The target is the superinfection exclusion protein from Alkanindiges hydrocarboniclasticus, possibly a single domain of it.

Target sequence: MTGSKPDNNTAINNQAGNFKNPLRVWWIPQFPMDEPFYVAVNTVEEGRLIMDTLAKYDIFQFENRIKPDYSNAGGLEEFEDGEWHEWQNEEGDTIDDLLRAEAGV

Starting binder, a 77-residue minibinder: QNEIQFKQKKLLKLYYKVLKKKATEGDLEELYKLMEELVKELVKLVKEDGSEENILKLANFEESAVIMKETVKKKMQ

Backbone model:
Amino acid sequence: MTGSKPDNNTAINNQAGNFKNPLRVWWIPQFPMDEPFYVAVNTVEEGRLIMDTLAKYDIFQFENRIKPDYSNAGGLEEFEDGEWHEWQNEEGDTIDDLLRAEAGV
Amino acid sequence: QNEIQFKQKKLLKLYYKVLKKKATEGDLEELYKLMEELVKELVKLVKEDGSEENILKLANFEESAVIMKETVKKKMQ
């Protein structure tokens, strides 16, 4: 009934046998869109890779005249206590903060 | 120009909060403020450089702002 996929009730069992909160990337490649593109991921590093790939694909589409520009935004979310929240590391950095620091190197 | 791109990304992140029905009154105030600021800056850009590209940027943003405002009304009901 809902348009959400993949299923939000999947807890990902990891190496230590502990369940981790689900993670997803949200992405809006070009305004205006009614619903963001979502990609479920298992780790923060997968989220970083997906976001980098989506950004590169937007540029590819622009350079090949598939779209007239690209004005994108995205982020990584963590499902906790029945809701999706912006993921942050222990230091309060968002995925955007980490990606910005990496680009500077 | 870099300021315009920064504000556009910030506006889109606020719009995402609207789509999730998590925008606060403060978020909505900033969203509308950014829309007004961006129109003014794009008008200024067109006045400084009336190229077809800049005219299209302004027209596209104005159309997008109308759609964004309609979505805000819908989600806040």

Both the structures and the binding outcomes described here were computed from modelled complexes of target and binder; none of them was measured.

The first round combined two replacements in the binder's helix 1, Q8E and Y16W. Q8 made only slight contact with the target's S71, while Y16 lay against W26, P36 and E77 and hydrogen-bonded to E77. Predicted affinity decreased, and the incumbent stayed. The model no longer settled on a trustworthy pose, so there were no new contacts to read. Tryptophan is aromatic too, but its larger ring system may not have suited the space tyrosine had filled.

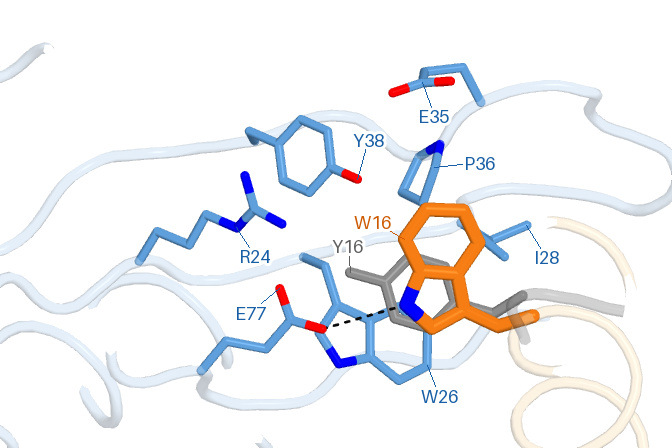
Close-up of Y16W, with the old side chain in gray, the new one in orange and target residues including W26, P36 and E77 in blue. Throughout, dashed lines are the polar contacts of just the one model drawn; the discussion ignores those that don't recur across predictions.

The next round took the incumbent and made Y15R in helix 1 and K22P in the loop after it. Y15 had rested on the target's F31; K22 had formed a salt bridge with E83 and a hydrogen bond to the backbone of W84. The pair underperformed the incumbent in silico, again without a reliable pose. Proline has no charge to offer E83, which may be part of the reason.

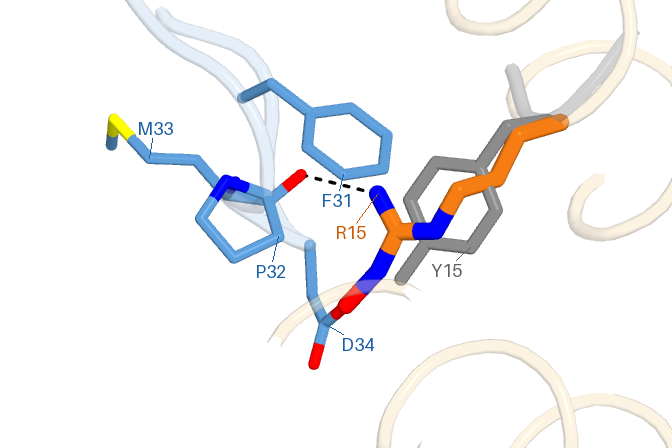
Close-up of Y15R beside the target's F31, P32, M33 and D34.

Position 16 came up again with Y16L, joined by K20H one helical turn further along. Y16 had the contacts already described. K20 formed a salt bridge with the target's E77 and a hydrogen bond to the backbone of W84, despite sitting near the like-charged R24. Predicted affinity decreased once more, and the incumbent was kept. No binding pose could be trusted. Leucine is greasy but lacks an aromatic ring and a hydroxyl, and histidine is a weaker positive partner for E77 than lysine; either loss might have mattered.

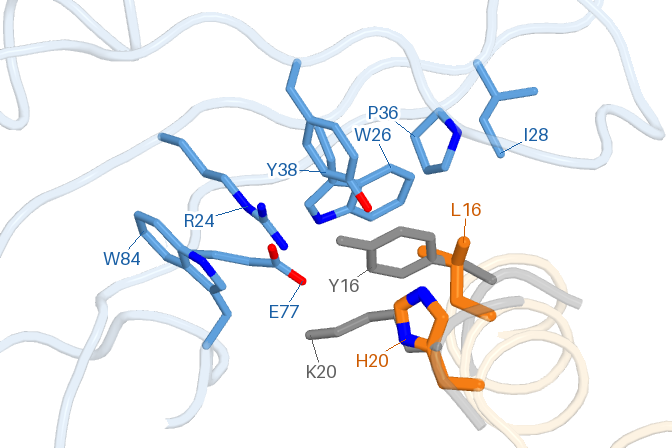
Close-up of Y16L and K20H near the target's W26, P36, E77 and W84.

Y16R followed, together with S64I in helix 3, where the small S64 touched the target's F31. This double replacement fell far below the incumbent in predicted affinity, and the model gave no dependable placement. Arginine could in principle pair with E77, but it would also put a positive charge near R24 and give up the aromatic ring.

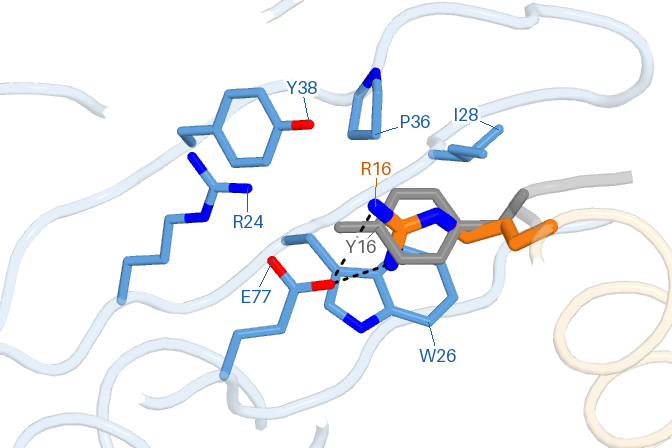
Close-up of Y16R among the target's R24, W26, P36 and E77.

Another round paired Y16M with K22Q, altering the tyrosine next to W26 and P36 and the loop lysine that had bridged to E83. In silico the variant was outperformed by the incumbent, which remained in place. With no confident pose to inspect, the likeliest losses were the ring at 16 and the positive charge at 22.

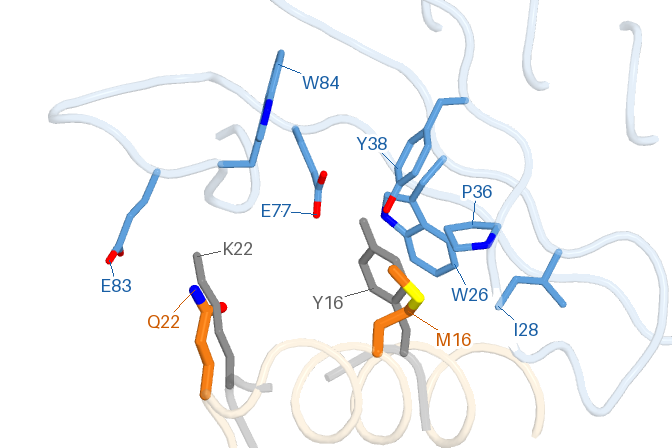
Close-up of Y16M and K22Q near the target's W26, P36, E77 and E83.

K9L and K22P were then tried together. K9, near the start of helix 1, hydrogen-bonded to both the side chain and the backbone of the target's N72; K22 had its usual links to E83 and W84. The prediction was for weaker binding, and the incumbent held. The pose was again unreliable. Leucine cannot make side-chain hydrogen bonds, so N72 probably lost its polar partner.

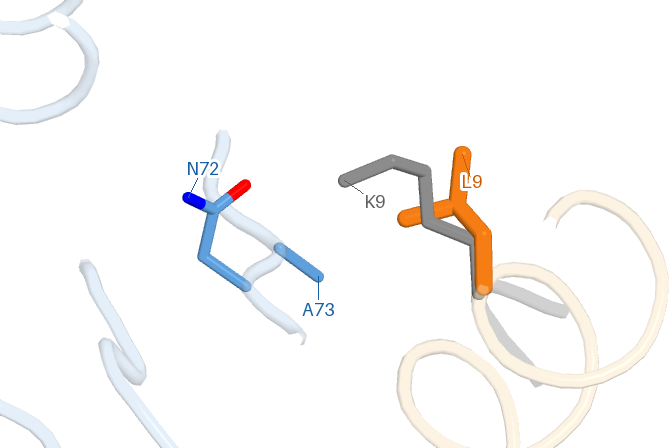
Close-up of K9L, laid onto the earlier design's pose, near the target's N72 and A73.

The following round changed two hydrophobic residues, with L12Y in helix 1 and M68W in helix 3. L12 had covered the target's I28, F31, N72 and A73, and M68 had touched F31. Predicted affinity was essentially unchanged, so the incumbent stayed. This time the pose was clear: Y12 contacted F31, S71, N72 and A73 and hydrogen-bonded to S71, while W68 reached F31 and P32. The new contacts may simply have offset the loss of I28.

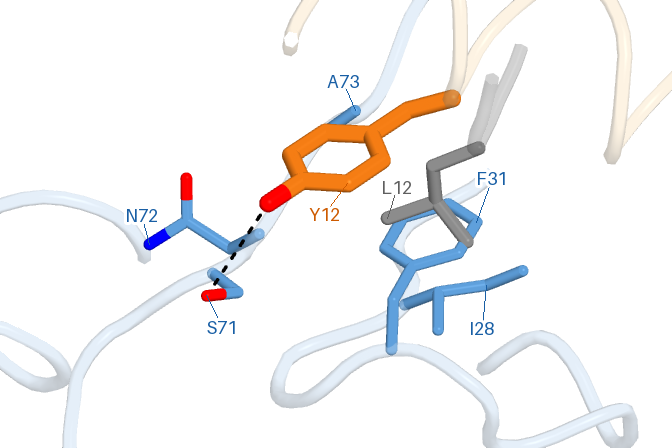
Close-up of L12Y against the target's I28, F31, S71, N72 and A73.

K9A and L19K came next. K9 was the partner of N72, and L19, late in helix 1, lay against the target's P36. The double replacement underperformed in silico and was dropped, with no believable pose. Alanine, like leucine before it, cannot hydrogen-bond to N72 through its side chain, and lysine put a charge where a greasy chain had met proline.

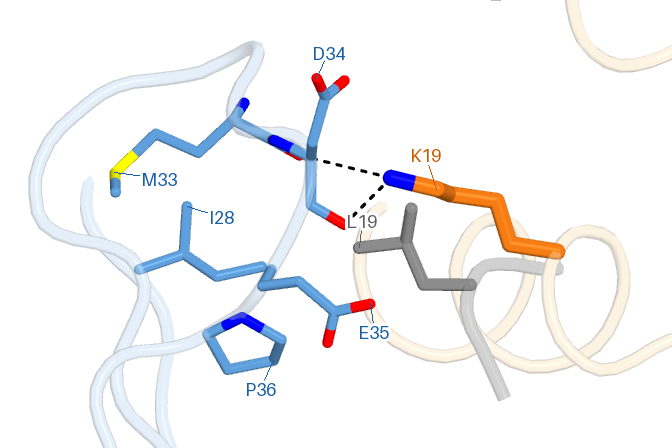
Close-up of L19K near the target's D34, E35 and P36.

K22G was then combined with I67Q, the latter in helix 3, where I67 had sat against the target's P32. Predicted affinity decreased, leaving the incumbent unchanged. The modelled pose was not reliable. Glycine removed the charge facing E83, and glutamine swapped a greasy contact for a polar one; the round cannot say which counted more.

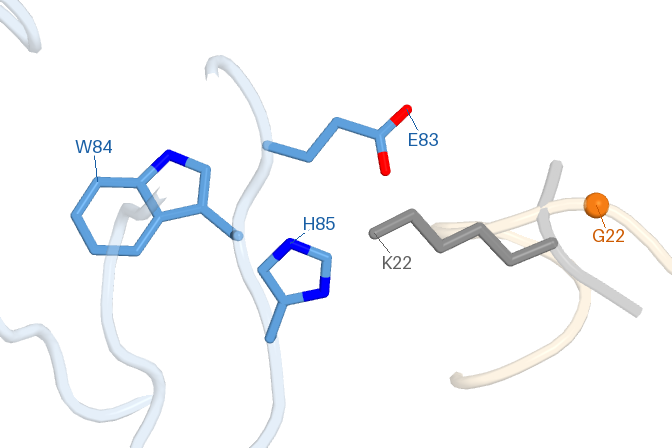
Close-up of K22G, laid onto the earlier design's pose, near the target's E83, W84 and H85.

Two trimming replacements, L19V and S64A, were tested together, at the positions facing P36 and F31. The variant performed level with the incumbent, which was retained. V19 no longer held steady contact with the target, whereas A64 still touched F31. Elsewhere, the binder's K13 gained a hydrogen bond to the backbone of G74 and Y15 lost F31. These small gains and losses perhaps balanced out.

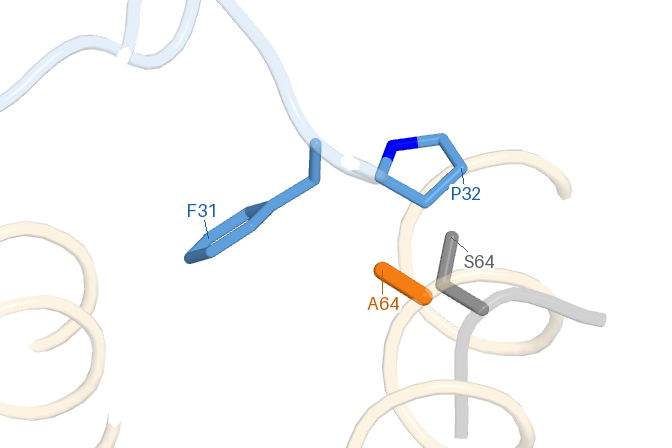
Close-up of S64A beside the target's F31 and P32.

The next round put N60Y and I67V into helix 3. N60 had made no lasting contact with the target, and I67 had touched P32. Predicted affinity increased by a large margin, and the double variant became the incumbent. Y60 now lay against Q30, F31 and P68, and V67 against F31. Y15 also shifted, touching I28 and P32 and hydrogen-bonding to the backbone of M33. An aromatic ring filling an unused spot is a plausible cause, though the two replacements were never separated.

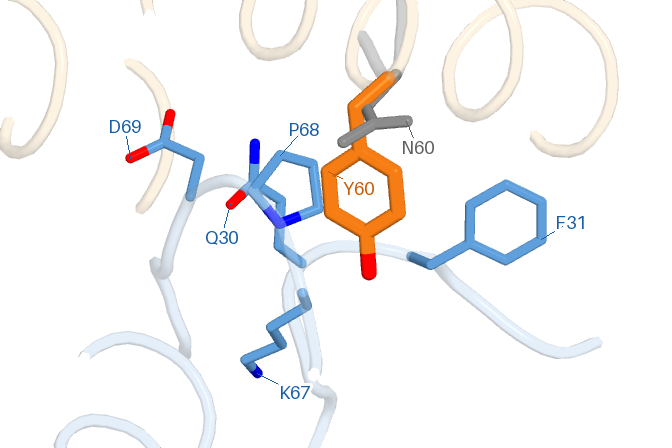
Close-up of N60Y near the target's Q30, F31 and P68, with the old binder laid onto the new pose.

On this new incumbent, Y16F was joined by K74R near the end of helix 3. Y16 now contacted W26, I28, P36, Y38 and E77, with hydrogen bonds to Y38 and E77; K74 only grazed the target's D34. The pair outperformed the incumbent in silico and replaced it. F16 kept W26, I28 and P36 but gave up the hydrogen bonds, while R74 formed a salt bridge with D34. That new charge pair may have more than paid for the lost hydroxyl.

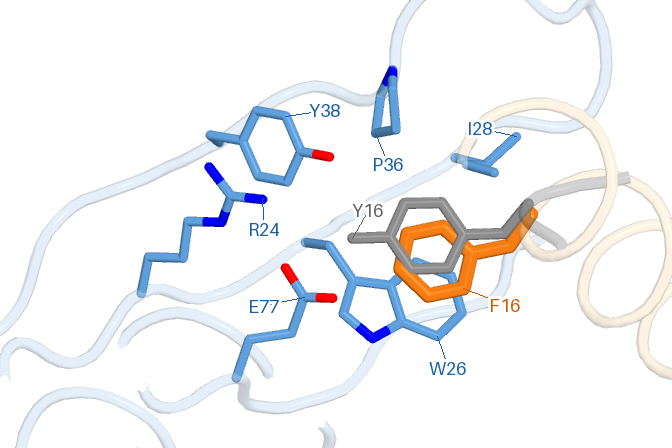
Close-up of Y16F near the target's W26, I28, P36, Y38 and E77.

F16R and L19I were tried next. F16 lay on W26, I28 and P36, and L19 on D34, E35 and P36. Predicted affinity decreased sharply, so the incumbent stood. R16 did form a salt bridge with E77 and still touched W26 and I28, but it lost P36; I19 kept only E35 and P36. The salt bridge probably did not repay the loss of the ring.

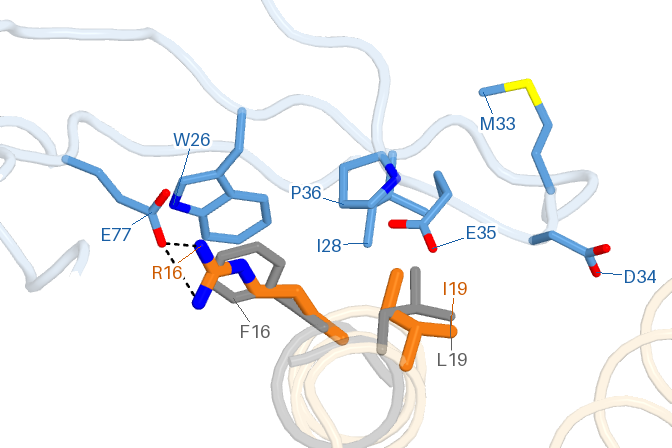
Close-up of F16R and L19I near the target's W26, E35, P36 and E77.

L12Y returned, now with Y15Q. In the incumbent, L12 touched S71 and N72, and Y15 touched I28 and P32 while hydrogen-bonding to the backbone of M33. The result was far weaker predicted binding, and no change of incumbent. Y12 actually gained contacts, including a hydrogen bond to the backbone of Q30, but Q15 kept only P32. Losing the ring and the M33 bond at 15 is the likelier cost.

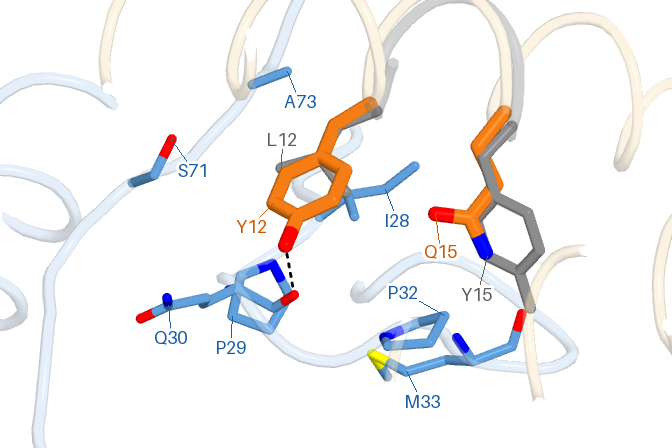
Close-up of L12Y and Y15Q near the target's I28, Q30, P32, M33 and S71.

L56A and T71I, both in helix 3, followed. L56 had rested on the target's P68, and T71 on D34. This pair outperformed the incumbent in silico and took its place. A56 hardly reached P68, but I71 touched both M33 and D34, and the binder's K75 gained a hydrogen bond to the backbone of D34. The larger, greasier side chain at 71 may have helped.

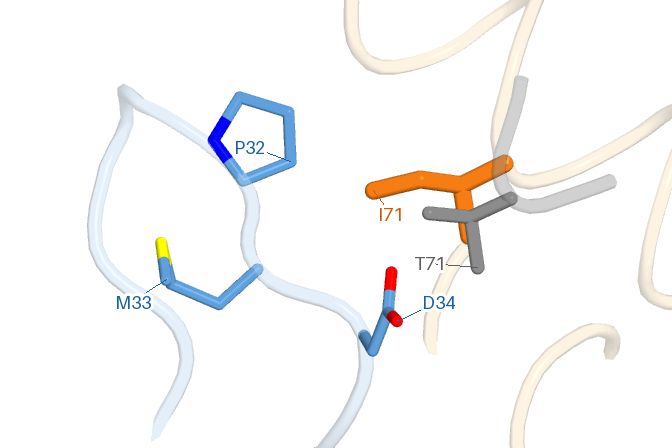
Close-up of T71I near the target's P32, M33 and D34.

One more round paired L12S with Y15F. L12 covered Q30, S71, N72 and A73; Y15 had its contacts with I28 and P32 and its bond to M33. Predicted affinity decreased, and the incumbent was kept. S12 touched only I28, and F15 only P32. The small polar serine covered less of the target, and phenylalanine lacks the hydroxyl needed for the M33 bond.

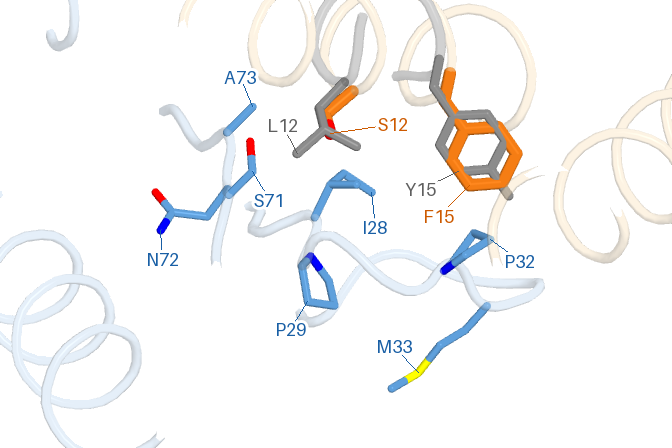
Close-up of L12S and Y15F near the target's I28, P32, M33, S71 and N72.

That left the variant from the L56A and T71I round as the overall best, with far higher predicted affinity than the starting binder.

Final binder: QNEIQFKQKKLLKLYFKVLKKKATEGDLEELYKLMEELVKELVKLVKEDGSEENIAKLAYFEESAVVMKEIVKRKMQ

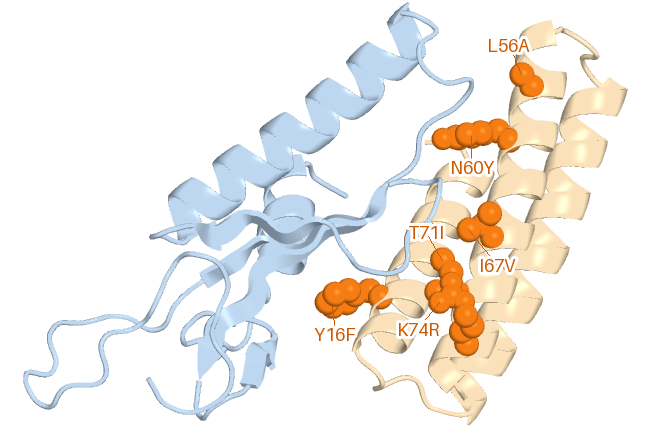
The whole final complex, with the target in pale blue, the binder in pale orange and the side chains changed from the start shown as orange spheres.

Taken together, the predictions favor a binder that covers the target's greasy patch with two helices and places charges at its edges. In helix 1, position 16 wants a single aromatic ring against W26, I28 and P36: tyrosine and phenylalanine served, while tryptophan, leucine, methionine and arginine all appeared in losing pairs. Position 15 favors tyrosine, which combines a ring with a hydrogen bond to the backbone of M33. Position 12 suits a greasy chain; tyrosine was tolerated once, but serine came with a loss. At position 19, leucine is the safe choice beside P36, and lysine is best avoided. Lysines at 9 and 20 are worth keeping for N72 and E77. Lysine at 22 also looked useful early on, although it makes no listed contact in the final design.

In helix 3, the predictions favor tyrosine at 60 over F31 and P68, a small greasy residue at 67, isoleucine at 71 against M33, and arginine at 74 to pair with D34. Since every round changed two residues at once, these are leanings for single positions, not proofs.